Fitting a minibinder to a Sporomusaceae DNA repair methyltransferase

The chemical problem at this site was that exposed aromatic and aliphatic side chains lay right beside glutamates. A binder had to cover a greasy surface while accommodating charges that are costly to strip of water. The target was methylated-DNA--[protein]-cysteine S-methyltransferase from Sporomusaceae, and the binder was a helical minibinder of 72 residues.

Target sequence: MVKVELASRVFSTSWGVMASLWSPQGLWELGFPRKTEKEAWADLRFSPTAAPESQAEDMAELAWEALAAQLQTYFQGFPVIFDVPLDWRGYTPFREKALRYVASVPYGCVCSYGEVSRAIGVPQGARAVGGAMHANRIPIVVPCHRVVAFGGKLGGFGGGLELKEALLFLERNIDN

Starting binder: MPRLTERERQESAEMKREGLRWFVEKGIVTQAEVEELARQAENARNENDVSRAVGNFIRKTGLVGKIMARQQ

Computed backbone of the complex, before any changes:
Amino acid sequence: MVKVELASRVFSTSWGVMASLWSPQGLWELGFPRKTEKEAWADLRFSPTAAPESQAEDMAELAWEALAAQLQTYFQGFPVIFDVPLDWRGYTPFREKALRYVASVPYGCVCSYGEVSRAIGVPQGARAVGGAMHANRIPIVVPCHRVVAFGGKLGGFGGGLELKEALLFLERNIDN
Amino acid sequence: MPRLTERERQESAEMKREGLRWFVEKGIVTQAEVEELARQAENARNENDVSRAVGNFIRKTGLVGKIMARQQ
């Protein structure tokens, strides 16, 4: 397991409070919006470990306000480009390849688990793509909610199917 | 910001109705709330008006809060 120095930031959006963890390489983890700051921290799989003045704190301080502004705009219903550095370490090669492909799925579009698996050269890997989506540390910015089951069914989602449906509703309004 | 045509406004309104059908069926939002959003889409000048209407709808109906309460 990669041992990672992690700094934390928390911010509000119109959908709730979100917590983020940052390594020296970039955004490591992003939680879903929650009602309270306590719940937002509880949503994360990892914990902050960085000392003050660490490289992780430098990265967080450099990038976190831009991410917060982008997410605030996104949750107001506007398309955004998330351009903060992302830390891709800690995934298997298969999972990283799947998540990088999913990062290219445009706002307001969806693709299937099978489509992802074919695109990354593993045509019978749809179930394994599901595992990769579950392993996604950075939902929304890496838009695993845009990956749906065959025939348009939702499939799974780490934030719950209601939240997945709400994210898809938010985005479909722009694709007229 | 390009202006929306009448066809685009009507299509936008229908997409809002369809995208919220599940939430109406689950009782998370009301049909009346959906129709008000659809009316705003029908009257939107441009995509920014539509985006603002969607954001306001989510805030005013408490959609996200209701979703979170159902998951507890």

Nothing here rests on a binding experiment, as both the structures and the outcomes are predictions. Every mutation was made in the binder, and each round was compared with the best design up to that point, which I call the reference.

1. S51K replaced a helix 3 serine that hydrogen-bonded to the backbone of target G77 and rested against target F78. For this variant, the predicted strength of binding shrank sharply. The model could not place the binder reliably, so there were no new contacts to read. A long lysine probably could not fit where serine approached the target backbone so closely.

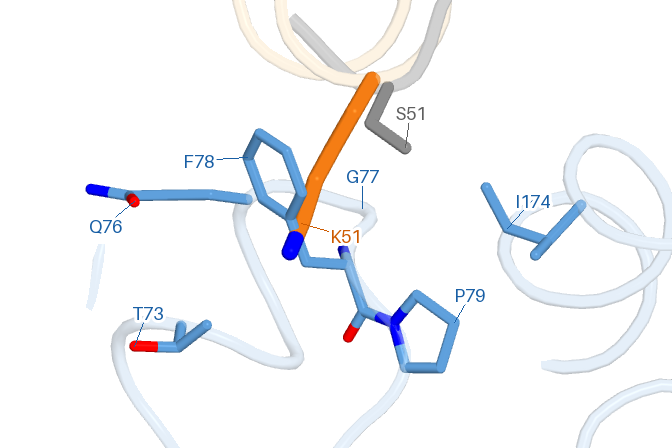
S51K overlaid on the reference pose near target G77 and F78, with the old side chain in gray, the new one in orange and target residues in blue. Dashes in these pictures mark polar contacts in a single prediction; the discussion ignores those that don't recur across predictions.

2. L20W+I58Y changed a helix 1 leucine that touched target F169 and a helix 3 isoleucine that touched target W15 and F169. Under this pair, the computed affinity moved far downward, and no dependable binding mode emerged. Two larger rings may have crowded F169, though the blame could not be assigned to either alone.

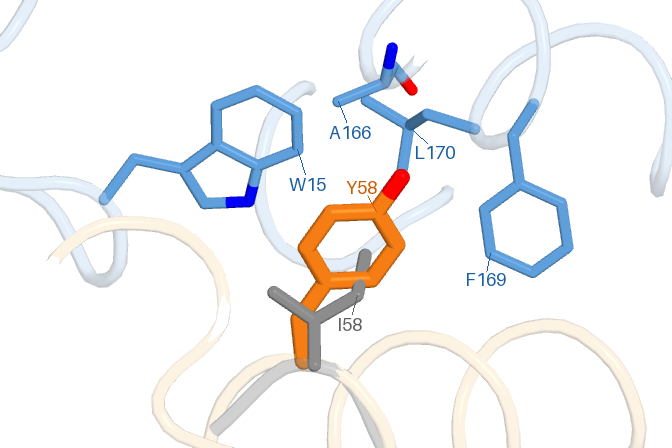
I58Y overlaid on the reference pose, with target W15, A166, F169 and L170.

3. I67M altered a helix 4 residue that lay against target E162. Predicted affinity was much lower than for the reference, and the binder's position became uncertain. Methionine is also hydrophobic, so the branched, less flexible shape of isoleucine may have been what mattered.

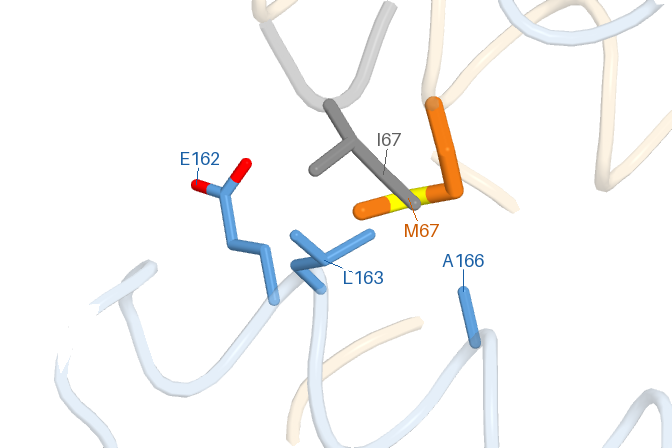
I67M beside target E162, L163 and A166.

4. F23V swapped out the helix 1 ring that covered target E165 and A166. In the model, this variant engaged the target far less strongly than the reference did, with no trustworthy docking arrangement. Alanine leaves a low spot on a helix surface, and valine was probably too short to reach the one at A166.

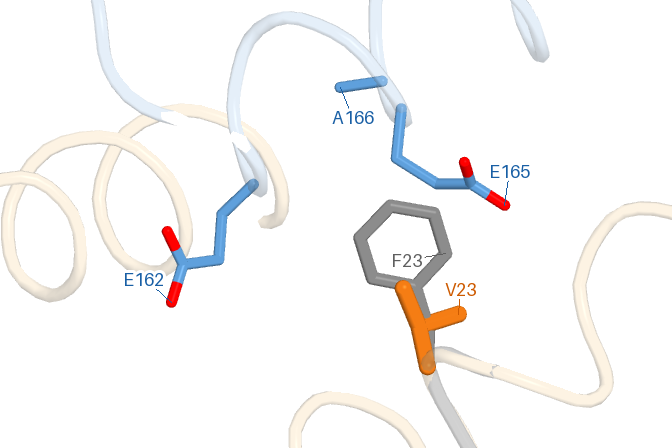
F23V on the reference pose, facing target E162, E165 and A166.

5. K16H changed a helix 1 lysine that only grazed target F169 and N173. The prediction flagged a possible large loss of affinity. The complex was too uncertain to inspect, and the lysine's faint contacts did not explain so large an effect.

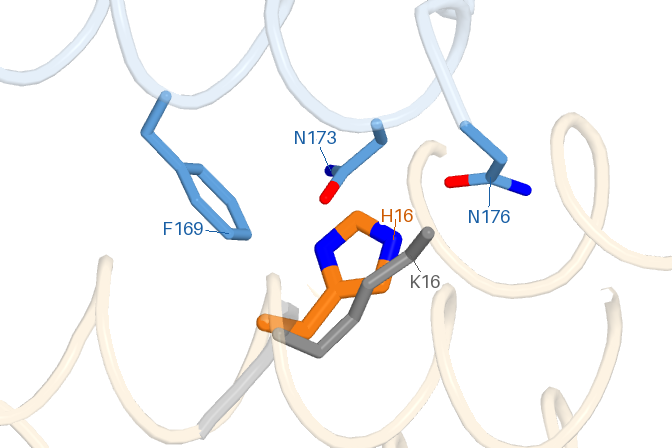
K16H on the reference pose, near target F169, N173 and N176.

6. V54H put histidine in place of a helix 3 valine that sat against target F169. The computed consequence for complex formation was a heavy loss. No reliable geometry came out, but a bigger, more polar side chain plausibly suited this hydrophobic contact poorly.

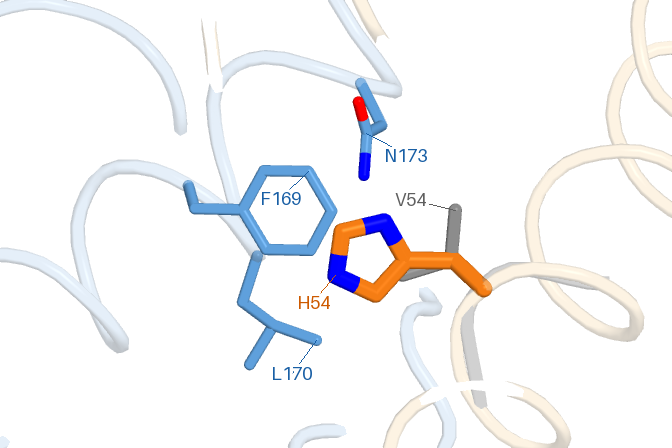
V54H superimposed on the reference pose, with target F169, L170 and N173.

7. N48H+V64E changed a helix 3 asparagine lying on target F78 and a helix 4 valine lying on target W15. Predicted binding strength shrank greatly, and the binder had no well-defined placement. Pressing a carboxylate against the tryptophan could have been costly, although the histidine may have contributed as well.

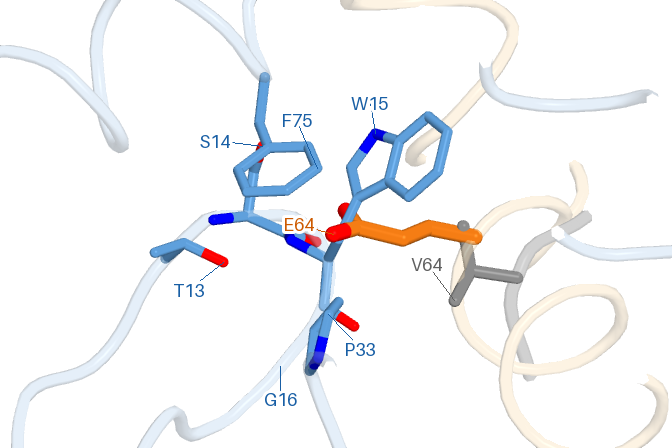
V64E on the reference pose, near target S14, W15 and P33.

8. Q71Y replaced a loop glutamine near the binder's C terminus that hydrogen-bonded to the backbone of target G159. Under this mutation, modelled affinity moved steeply downward, leaving no credible complex to examine. A rigid tyrosine probably could not reproduce the bond that the flexible glutamine had made.

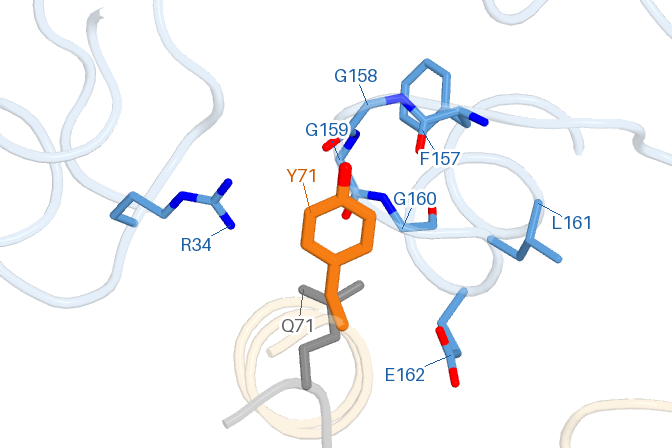
Q71Y on the reference pose, with target R34, G159 and G160.

9. V54N put asparagine at the helix 3 position where valine contacted target F169. Against the reference, predicted affinity was far lower, and the binding geometry was unresolved. Asparagine is close to valine in size, so this result and V54H together suggested that polarity was the shared problem.

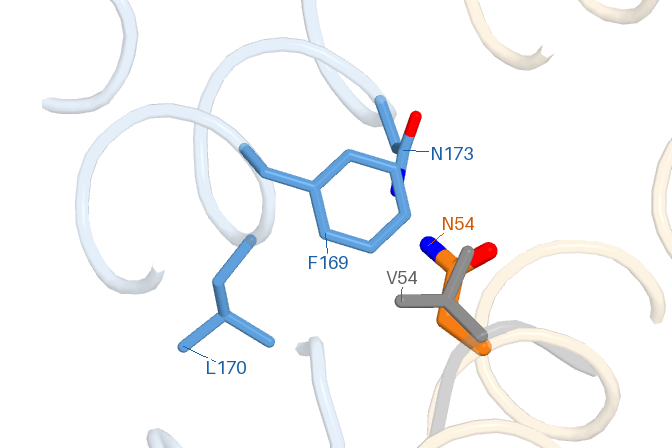
V54N overlaid on the reference pose beside target F169, L170 and N173.

10. V64L+I67E changed two helix 4 residues, which had touched target W15 and E162 respectively. The variant was predicted to engage the target less strongly than the reference, which was still the starting design. It could not be docked with confidence. Repulsion between the new glutamate and target E162 was a reasonable suspect, but the leucine's effect was not separated out.

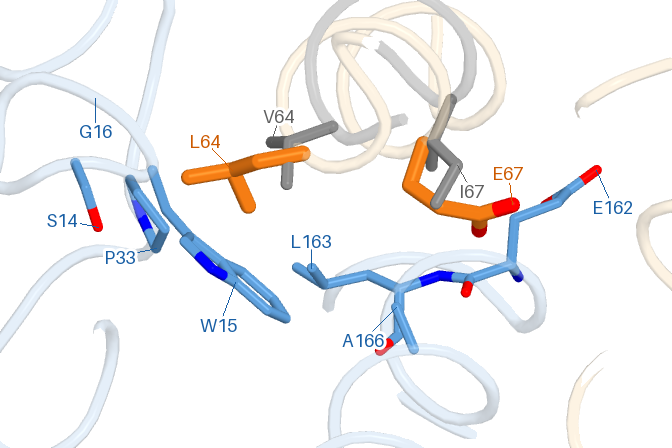
V64L+I67E on the reference pose, with target W15, P33, E162 and L163.

11. W22R replaced a helix 1 tryptophan that leaned on target E162. The prediction flagged a possible large gain in affinity, and this variant became the reference. Binder R22 lay against target E165, while binder K26 gained a salt bridge to target E162. Binder R70 also reached E162, and binder V54 picked up target L170. Trading a bulky indole for a positive charge likely suited this acidic patch and let neighboring residues settle closer.

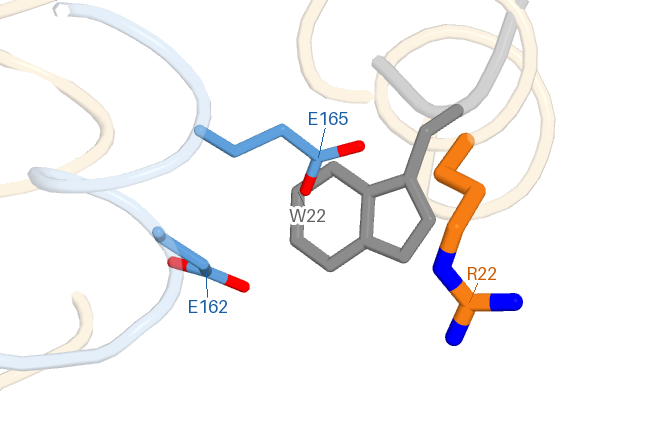
W22R with target E162 and E165.

12. I28Y, made on top of W22R, changed a loop isoleucine that just brushed target E162. The predicted consequence for complex formation was a gain, so the mutation was carried forward. Binder Y28 lay against E162 and hydrogen-bonded to it, while binder R70 lost both its packing and its salt bridge there. The tyrosine's reach and hydroxyl apparently more than repaid that loss.

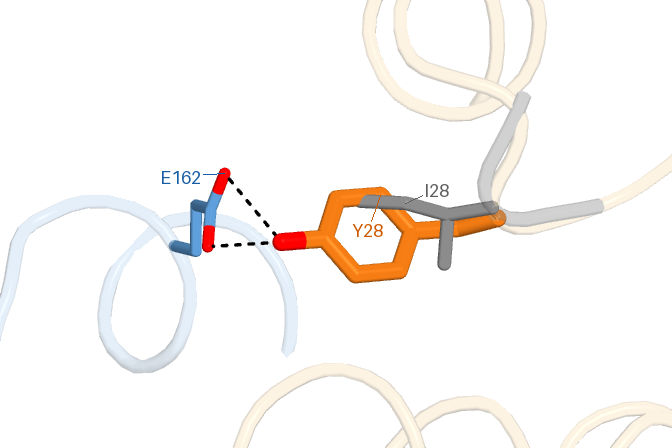
I28Y next to target E162.

13. V64W enlarged the helix 4 valine that contacted target W15. For this variant, the expected strength of binding shrank substantially. Yet binder W64 touched target W15, F32, P33, L163, A166 and L167, and hydrogen-bonded to the P33 backbone. Binder I67, M68 and Q71 all gained contact with target L163, while M68 left target P33. These contacts did not explain the result, although accommodating the indole may have strained the fit.

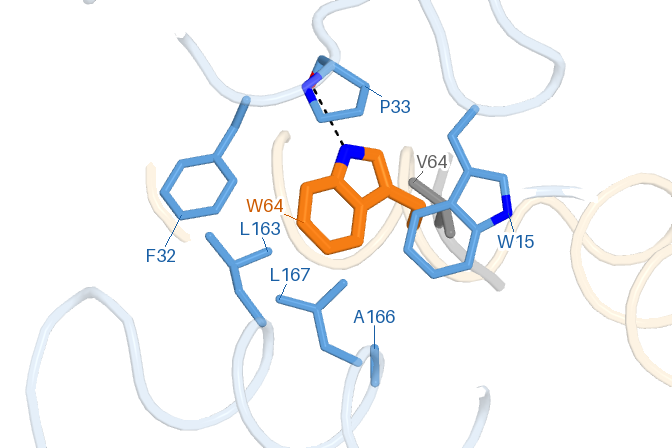
V64W among target W15, F32, P33, L163, A166 and L167.

14. L37D+Q71T changed a helix 2 leucine resting on target F169 and the loop glutamine bonded to the backbone of target G159. Under these mutations, predicted affinity moved a long way down. The binder shifted on the target, with its D37 forming a salt bridge to target R172 and its V54 also meeting that arginine. Binder T71 made no lasting contact. The new ion pair seemingly could not make up for the lost hydrophobic contact and hydrogen bond, though neither mutation was tested alone.

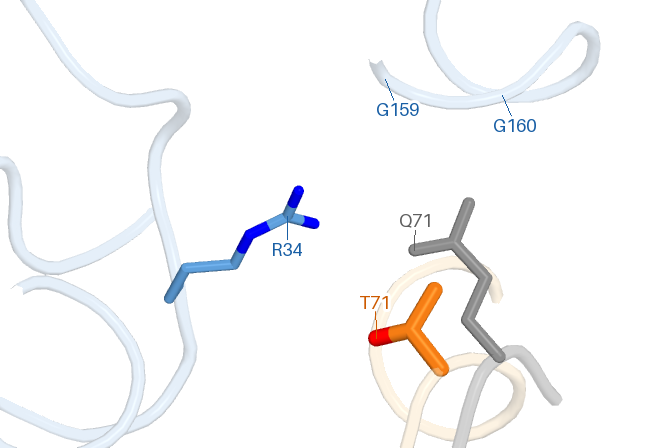
Q71T near target R34, G159 and G160.

15. I58W replaced the helix 3 isoleucine that, in the current reference, nestled against target W15, F169 and L170. Computed affinity was much lower than the reference's, and no convincing bound arrangement was found. The fused rings of tryptophan were probably too large for the space between those residues.

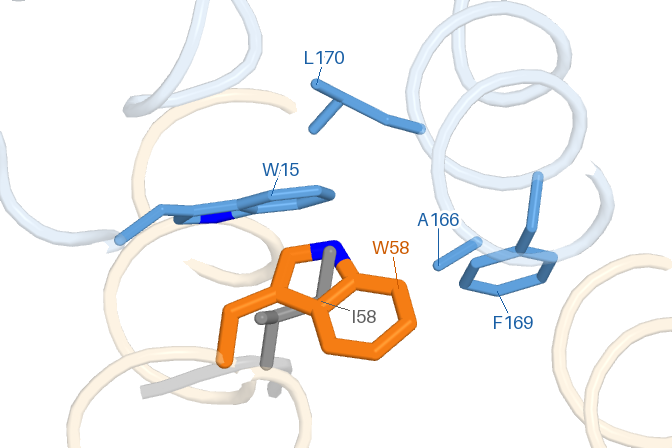
I58W with target W15, A166, F169 and L170.

16. Y28K exchanged the loop tyrosine that both contacted and hydrogen-bonded to target E162. As modelled, the variant engaged the target far less strongly than the reference did. Binder K28 did form a salt bridge with E162, but the ring's packing was gone. Since tyrosine also outranked isoleucine, the position seemed to prefer packing and a polar bond from the same side chain.

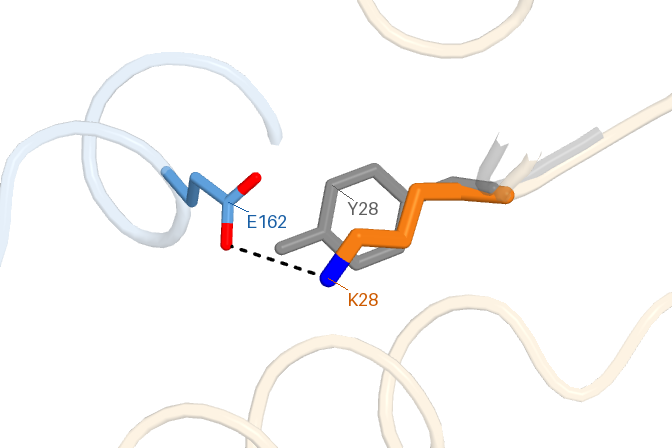
Y28K beside target E162.

17. I58F+R59E changed neighbors on helix 3: the isoleucine touching target W15, F169 and L170, and an arginine with no persistent target contact. The prediction flagged a possible affinity gain, and both mutations entered the reference. Binder F58 kept the isoleucine's partners and added target A166, while binder E59 only skimmed target S14. Binder I67 and M68 gained target L163, whereas binder F57 lost target F169 and M68 lost target P33. Phenylalanine may have filled the hollow without tryptophan's bulk or tyrosine's hydroxyl, but the charge reversal could also have contributed.

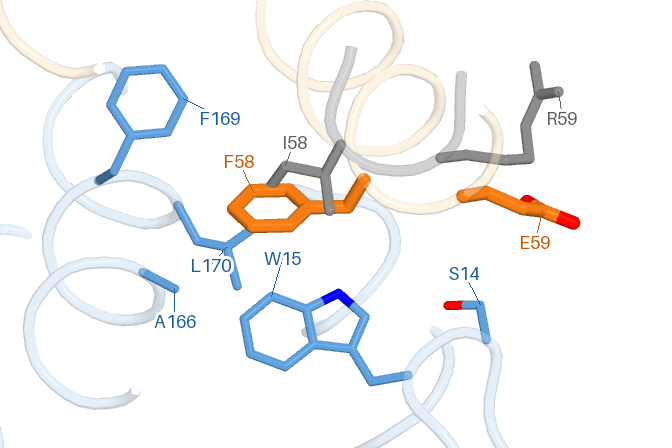
I58F+R59E with target S14, W15, A166, F169 and L170.

The best design overall was W22R+I28Y+I58F+R59E. It was predicted to bind far better than the start, and its interface was modelled with confidence.

Final binder: MPRLTERERQESAEMKREGLRRFVEKGYVTQAEVEELARQAENARNENDVSRAVGNFFEKTGLVGKIMARQQ

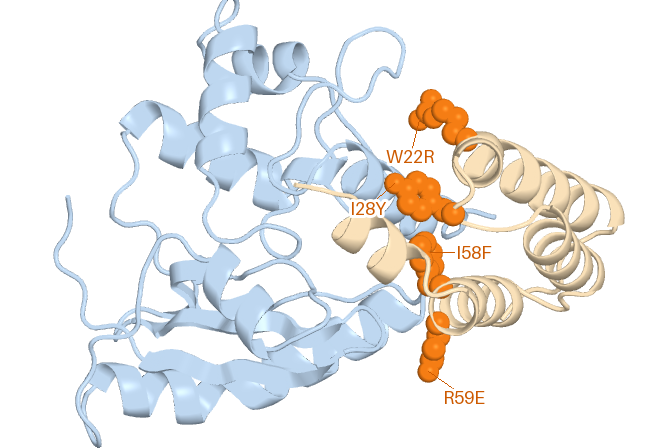
The whole final complex, with the target in pale blue, the binder in pale orange and the side chains that differ from the start as orange spheres.

For this target, the predictions favored a closely fitted hydrophobic center. Binder L20, L37, V54 and F58, joined by K16, gathered around target F169, while binder F58 and V64 covered target W15. Binder position 54 did best as a small nonpolar residue, 23 as an aromatic ring over target E165 and A166, and 67 as a branched isoleucine against target E162 and L163. Phenylalanine was favored at 58, with the caveat that it was only tested alongside R59E.

At the acidic edge, the models preferred positive charges and a hydrogen-bonding ring. In the final complex, binder R22 formed a salt bridge with target E165, while binder K26 and Y28 held target E162. Binder S51 and Q71 supplied neutral polar contacts to the target backbone at G77 and G159, and binder N48 and S51 lay against target F78.

The predictions argued against tryptophan at binder positions 22, 58 and 64, polar residues at 54, histidine at 16, a small side chain at 23, and bulky replacements at 51 or 71. Acidic residues at 37, 64 and 67 also looked unfavorable, though each was seen only in a double mutant. Extra contacts or a new salt bridge did not by themselves secure better predicted binding, so weigh any such addition against the packing it replaces.